# Fitting a minibinder to a BLUF domain

How does a small helical protein cover an oily patch that has charged residues around its edge? It must bury nonpolar side chains without crowding them, while leaving polar groups with partners or access to water. That is the problem posed by this site, which spans helix and strand on a BLUF domain-containing protein from Nonlabens.

Target sequence: MNRIYTICYVSKSDTSLDETSIEKIFEKSWKYNNSCDISGVLLYSFGNFFQVLEGNEESLLELYEKIKNDERHDEIFEVYHGTTAHPIFLKYKSKFNVLKTLEDLKAIYSYLEMNKSHLGSDKLKRLLQPFLMMYEADDKQMD

Starting binder, 81 residues: QILEELLSKRGSFSEAKEVVEEQAKRIVEARKKNPDNPEALKELKSEFMSIAIRFMAALVDDEDAAEEFLEIVREGVKLLQ

All structures and outcomes here come from a prediction model, and real binding may differ.

The binder meets the target mainly through helix 3 and helix 4. Each candidate makes several binder substitutions at once and is compared with the baseline, the best design so far, so individual causes can only be inferred.

## What do I2S, E4R, K45V and A66S do to the starting design?

They make binding more likely, by the model, and this candidate becomes the baseline. On helix 3, V45 keeps touching target F46 but gives up the lysine's contact with target M134 and salt bridge to target D138. On helix 1, R4 newly reaches target F77 and the backbone of target V79, while S2 makes no steady contact. On helix 4, S66 adds a hydrogen bond to target R126. The new polar contacts may outweigh the lost bridge.

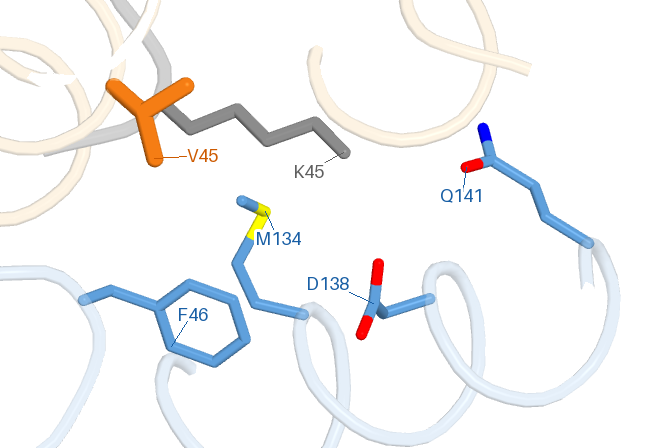
K45V near target F46, M134 and D138, with the old side chain gray, the new one orange and target residues blue. Here and below, any dashes link polar atoms that lie close in one sampled model; the discussion ignores those that don't recur across predictions.

## How do R31L, I53K, D61G and R74P fare?

Predicted binding becomes far less likely, and the model cannot place the binder with confidence. I53 had nestled against target V10, P130 and F131, where a lysine's charge would be costly to bury. Proline at 74 may also disrupt helix 4.

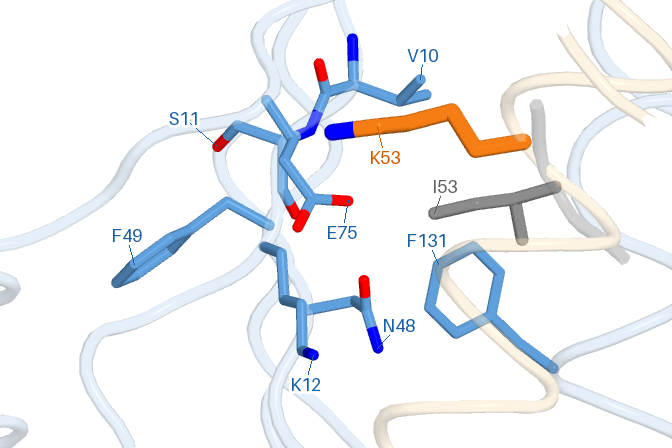
I53K laid onto the baseline's pose, near target V10, N48 and F131.

## Where do L3Y, V45I, F48W and R54P lead?

The model rates this candidate less likely to bind. I45 still meets target F46, but Y3 leaves target F77 and W48 only grazes target M134. P54 trades a salt bridge with target E75 for contact with target F77, and proline probably strains helix 3.

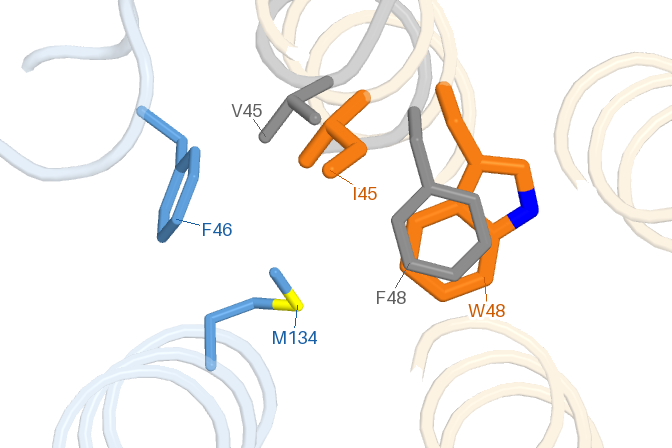
V45I and F48W beside target F46 and M134.

## What follows from M49V, A57L, D61F and L70M?

Binding is much less likely in the prediction. The shorter V49 no longer reaches target P130, M70 loses target R126, and F61 cannot form a salt bridge with target K123. L57 gains target L127, but that may be poor compensation for thinner packing elsewhere.

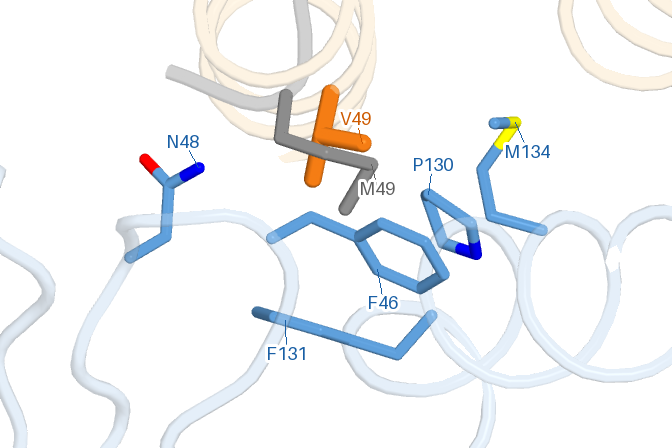
M49V among target F46, P130, F131 and M134.

## How does the model judge E43L, E63R, E67N and R74P?

It finds the candidate far less likely to bind. L43 loses the hydrogen bond to target T15, and N67 hardly reaches target R126. R63 pairs with target D122 but sits near the like charge of target R126. P74 still touches target M133, so its likely cost is to the helix, since proline lacks a backbone NH.

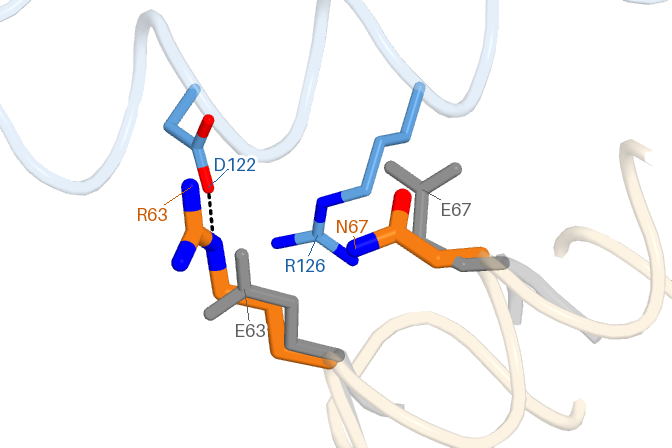
E63R and E67N near target D122 and R126.

## What comes of M56Y, A57M, V73W and Q81V?

The modelled chance of binding falls. Y56 and W73 add hydrogen bonds to the target backbone at R126 and P130, and M57 spreads onto target V10, F50, L127 and F131. These gains do not explain the decline, though the extra bulk may fit awkwardly.

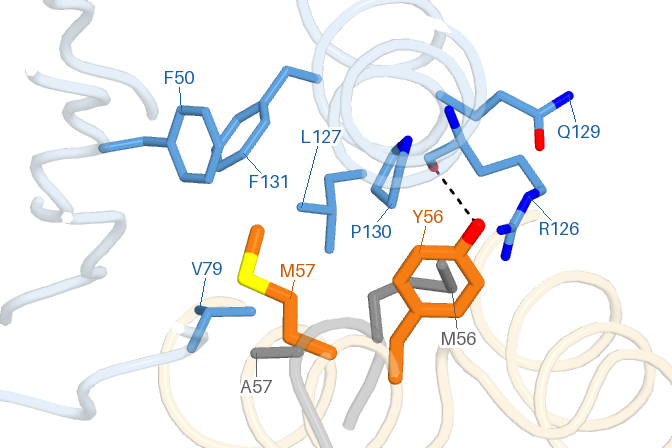
A57M and M56Y near target V79, R126, L127 and F131.

## What happens with E43D, R54L, M56Y and A58E?

This candidate is less likely to bind, by the model. The shorter D43 loses the hydrogen bond to target T15, and L54 exchanges the bridge to target E75 for packing on target F77. Y56 again bonds to the backbone of target R126. E58 puts a charge against target F77, a plausible mismatch.

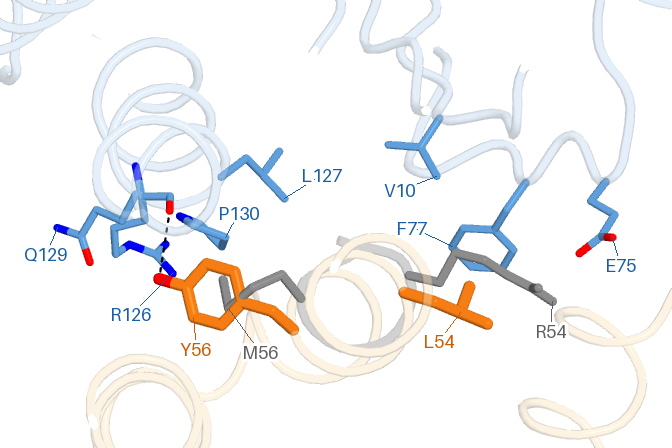
M56Y and R54L with target E75, F77, R126 and P130.

## What is the effect of K32R, R54G, A57V and V60L?

The prediction is about unchanged, and the baseline stays. V57 keeps alanine's partners, target F77 and V79. L60 stays on target K123 but leaves target L127, and R32 is away from the interface. G54 gives up the bridge to target E75, which therefore looks dispensable.

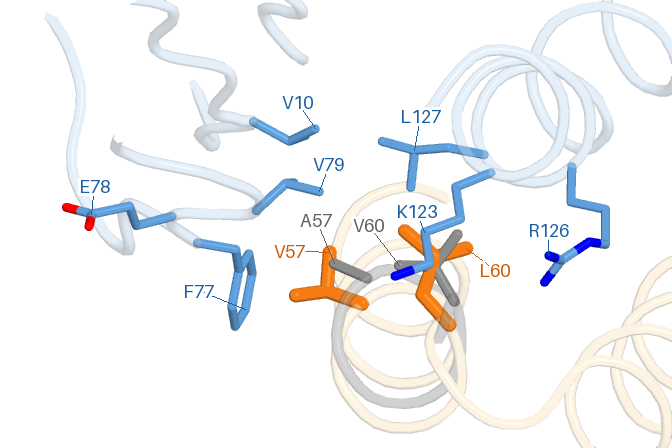
V60L and A57V near target F77, V79, K123 and L127.

## How do R31F, M49Y, S50D and L70K turn out?

The model's expectation of binding drops sharply. Y49 loses target P130 and F131, while K70 hydrogen-bonds to target Q129 but leaves target R126 and P130. Both seem to uncover surface that the original nonpolar side chains filled. D50 also lies near the like charge of target E75.

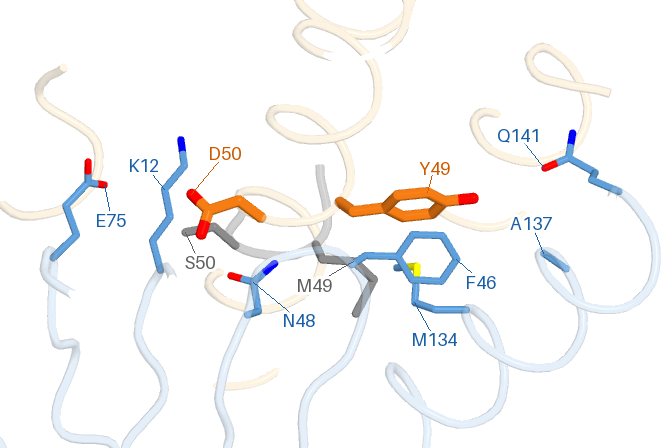
M49Y and S50D near target K12, F46, E75 and M134.

## Where do E43D, A57Q, E63L and L70M leave the design?

It is much less likely to bind, according to the model. Q57 brings a polar amide to a nonpolar spot and loses target V79. D43 again drops the bond to target T15. L63 still touches target R126, but M70 does not, suggesting that leucine's branched shape fits position 70 better.

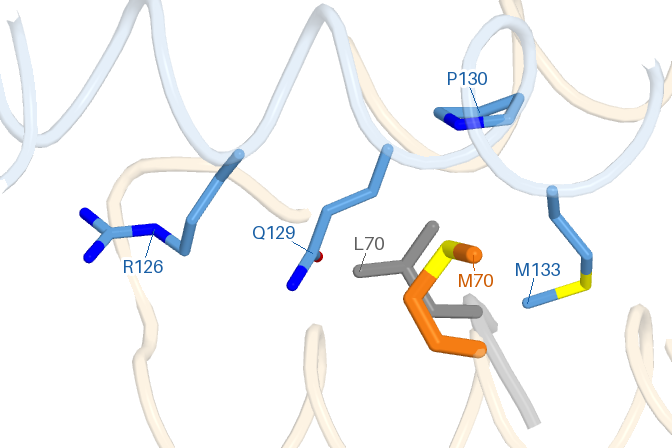
L70M beside target R126, Q129, P130 and M133.

## What do F48W, S50D, E63R and V77W add up to?

Binding is about as likely as before in the model, so none is kept. W48 leaves target M134, but W77 covers target M133, M134 and A137 and bonds to the backbone of target M133. D50 now forms a salt bridge with target K12, and R63 with target D122. Gains and losses may cancel.

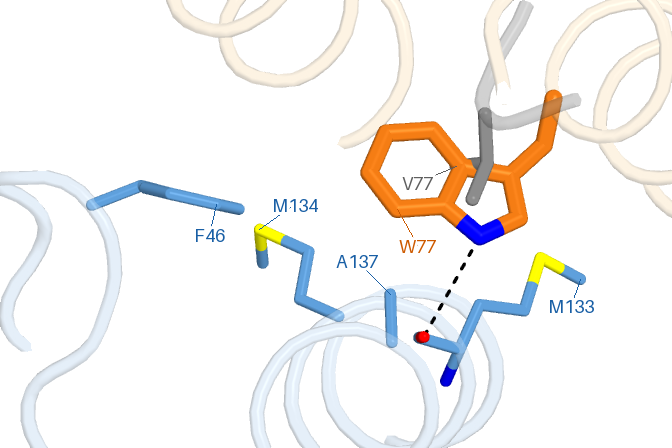
V77W against target M133, M134 and A137.

## What results from E63D, S66H, E67P and L80P?

The candidate is predicted to be far less likely to bind. D63 gains a salt bridge with target R126, but H66 loses serine's hydrogen bond to it. P67 and P80 give up target R126 and M134 respectively, and two prolines probably distort helix 4.

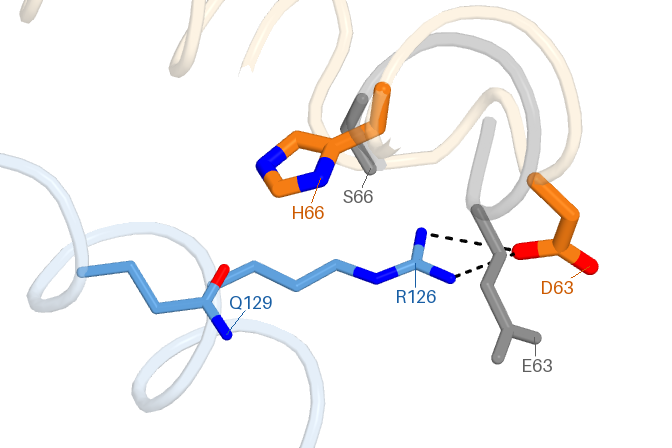
S66H and E63D near target R126 and Q129.

## How do L3I, I53L, A57V and V60L compare with the baseline?

They are more likely to bind, by the model, and form the new baseline. L53 keeps isoleucine's partners, target V10, N48, P130 and F131. V57 rests on target V79 and L60 on target K123. I3 leaves target F77, which binder R54 now touches instead of pairing with target E75.

A57V and V60L earlier gave no net gain alongside K32R and R54G. Leucine's shape and helix preference at 53 may make the difference, though keeping R54 or adding I3 could also matter.

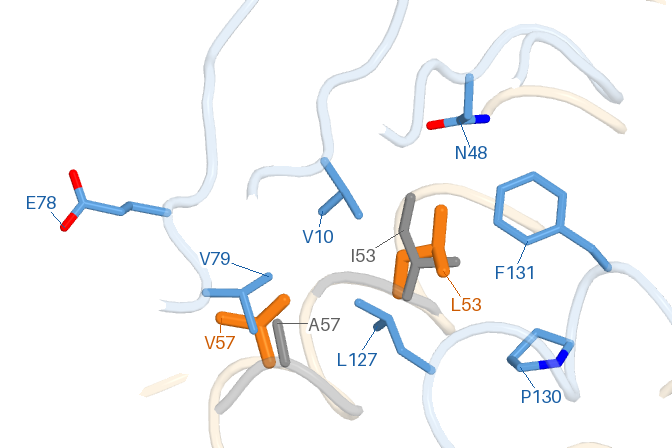
I53L and A57V near target V10, V79, P130 and F131.

## What do F48Y, L53V, V57T and L60F bring?

The predicted likelihood of binding falls steeply. The smaller V53 loses target N48, T57 sets a hydroxyl by nonpolar target V79, and F60 extends to target V79 and Y80. Y48 keeps target M134. Underfilling one spot while adding bulk nearby may unsettle helix 3.

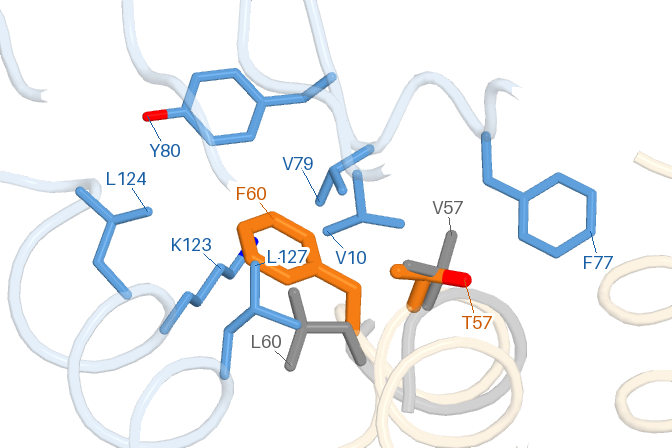
L60F and V57T near target V79, Y80 and K123.

## What is predicted for S46M, M49H, D61Q and L70T?

Binding becomes far less likely. M46 loses serine's hydrogen bond to the backbone of target G47, and T70 loses target R126 and P130. Q61 still bonds to target K123. H49 retains most of methionine's neighbors and bonds to the backbone of target S45, but its polar ring probably suits this oily patch poorly.

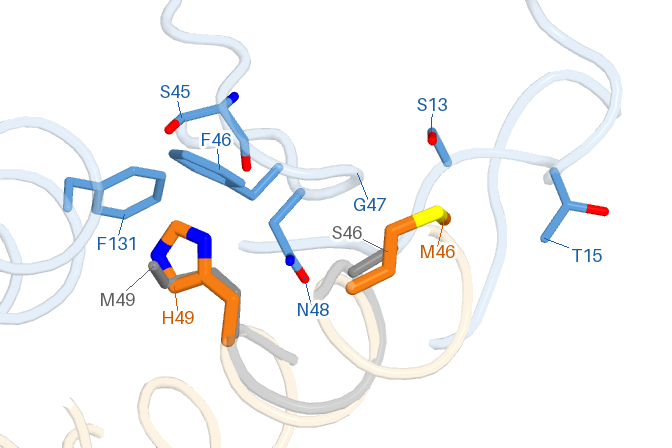
M49H and S46M near target S45, F46, G47 and F131.

## How do E47D, D61Y, E67D and V77A play out?

By the model, the candidate is less likely to bind. D47 and D67 gain salt bridges to target K12 and R126, while Y61 loses the one to target K123. A77 no longer reaches target M134. Exposed charge pairs may be worth less than that nonpolar cover.

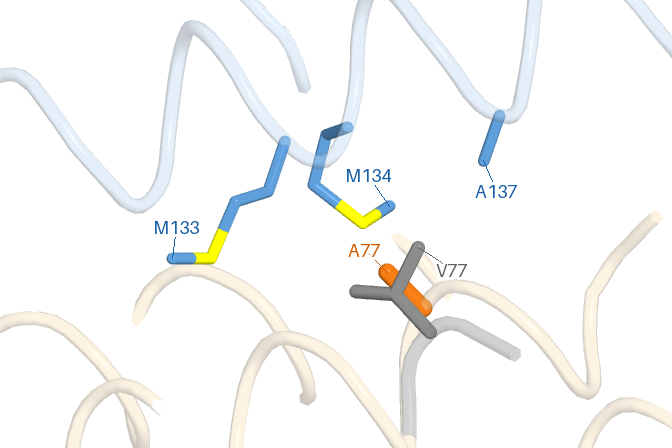
V77A beside target M133, M134 and A137.

## What happens under S50Q, R54V, S66W and Q81D?

The model considers binding much less likely. Q50 and V54 keep their partners, target K12 and F77. W66 replaces the hydrogen bond to target R126 with bulky packing, and binder M56 and E67 both lose that arginine, hinting at crowding. D81 slips off target A137.

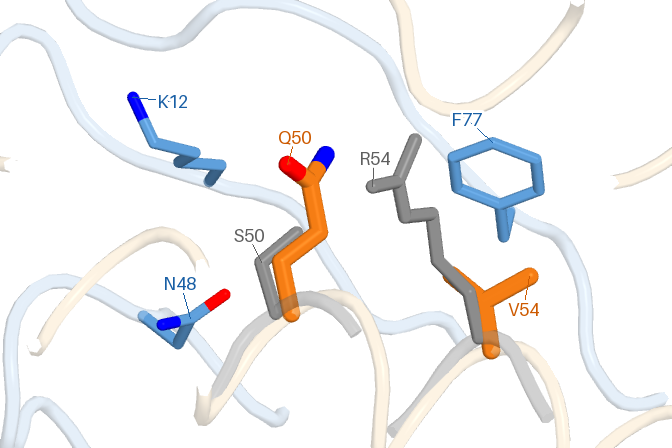
S50Q and R54V near target K12, N48 and F77.

## What becomes of F48L, M56A, E67D and R74M?

This candidate is far less likely to bind in the prediction. L48 leaves target M134, D67 hardly meets target R126, and M74 adds target Q129. A56 loses nearly all of methionine's packing on target R126 and L127, probably leaving a gap.

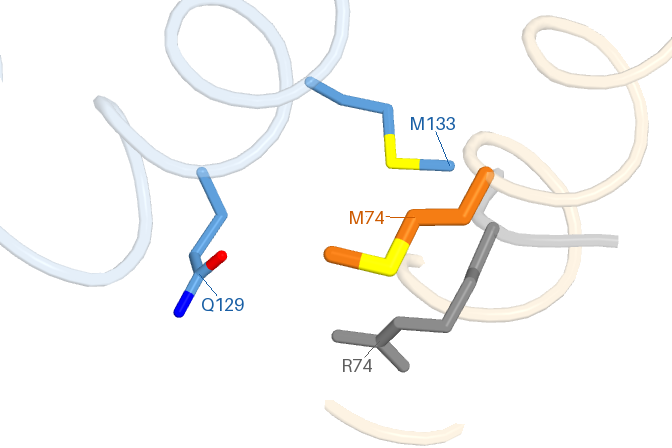
R74M near target Q129 and M133.

## How do K17R, M56L, D61K and E67D come out?

The modelled likelihood holds roughly level, and the baseline stands. L56 keeps target L127 and trades target R126 for P130. R17 stays clear of the target. K61 loses the bridge to target K123 while D67 gains one to target R126, so the former seems replaceable.

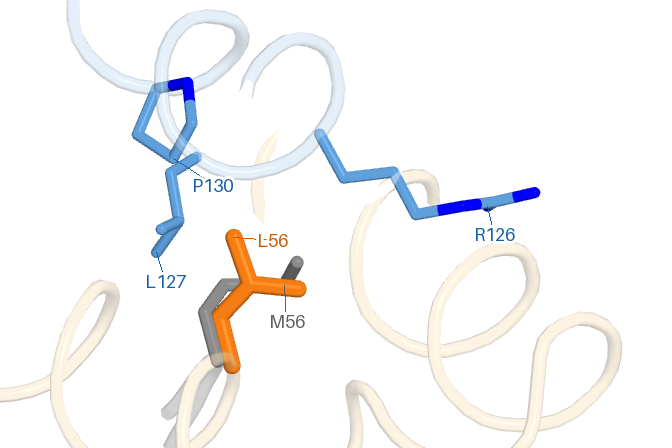
M56L beside target R126, L127 and P130.

## The resulting design

The best design carries I2S, L3I, E4R, K45V, I53L, A57V, V60L and A66S. It has a confidently predicted interface and is more likely to bind than the start, by the model.

Final sequence: QSIRELLSKRGSFSEAKEVVEEQAKRIVEARKKNPDNPEALKELVSEFMSIALRFMVALLDDEDASEEFLEIVREGVKLLQ

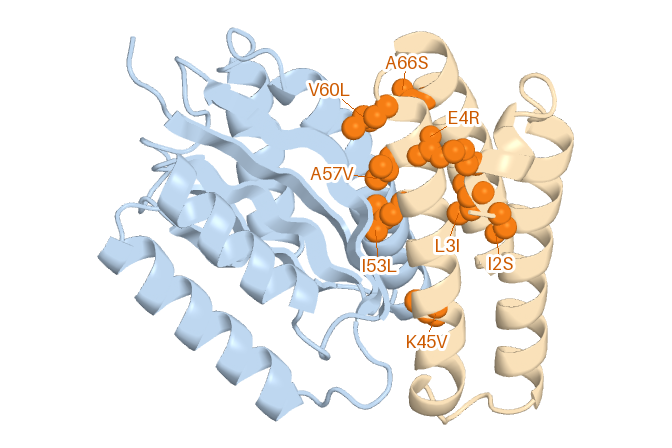
The final complex, with the target pale blue, the binder pale orange and side chains that differ from the start as orange spheres.

## What does this target want?

The predictions favor nonpolar side chains of closely matched size, although no substitution is tested alone. Binder M49 and L53 cover the patch around target P130 and F131, and L70 spans target R126 to M133. Every candidate replacing M49 or L70 fares far worse.

Around this core, the model favors methionine or leucine at binder position 56, alanine or valine at 57, valine or leucine at 60, and something at 77 large enough to reach target M134. Serines at binder positions 46 and 66 supply compact hydrogen bonds to target G47 and R126. Salt bridges at the edge appear interchangeable.

The predictions argue against prolines within the binding helices, polar or charged groups in the oily core, shrinking the core side chains, and adding bulk merely to touch more of the target.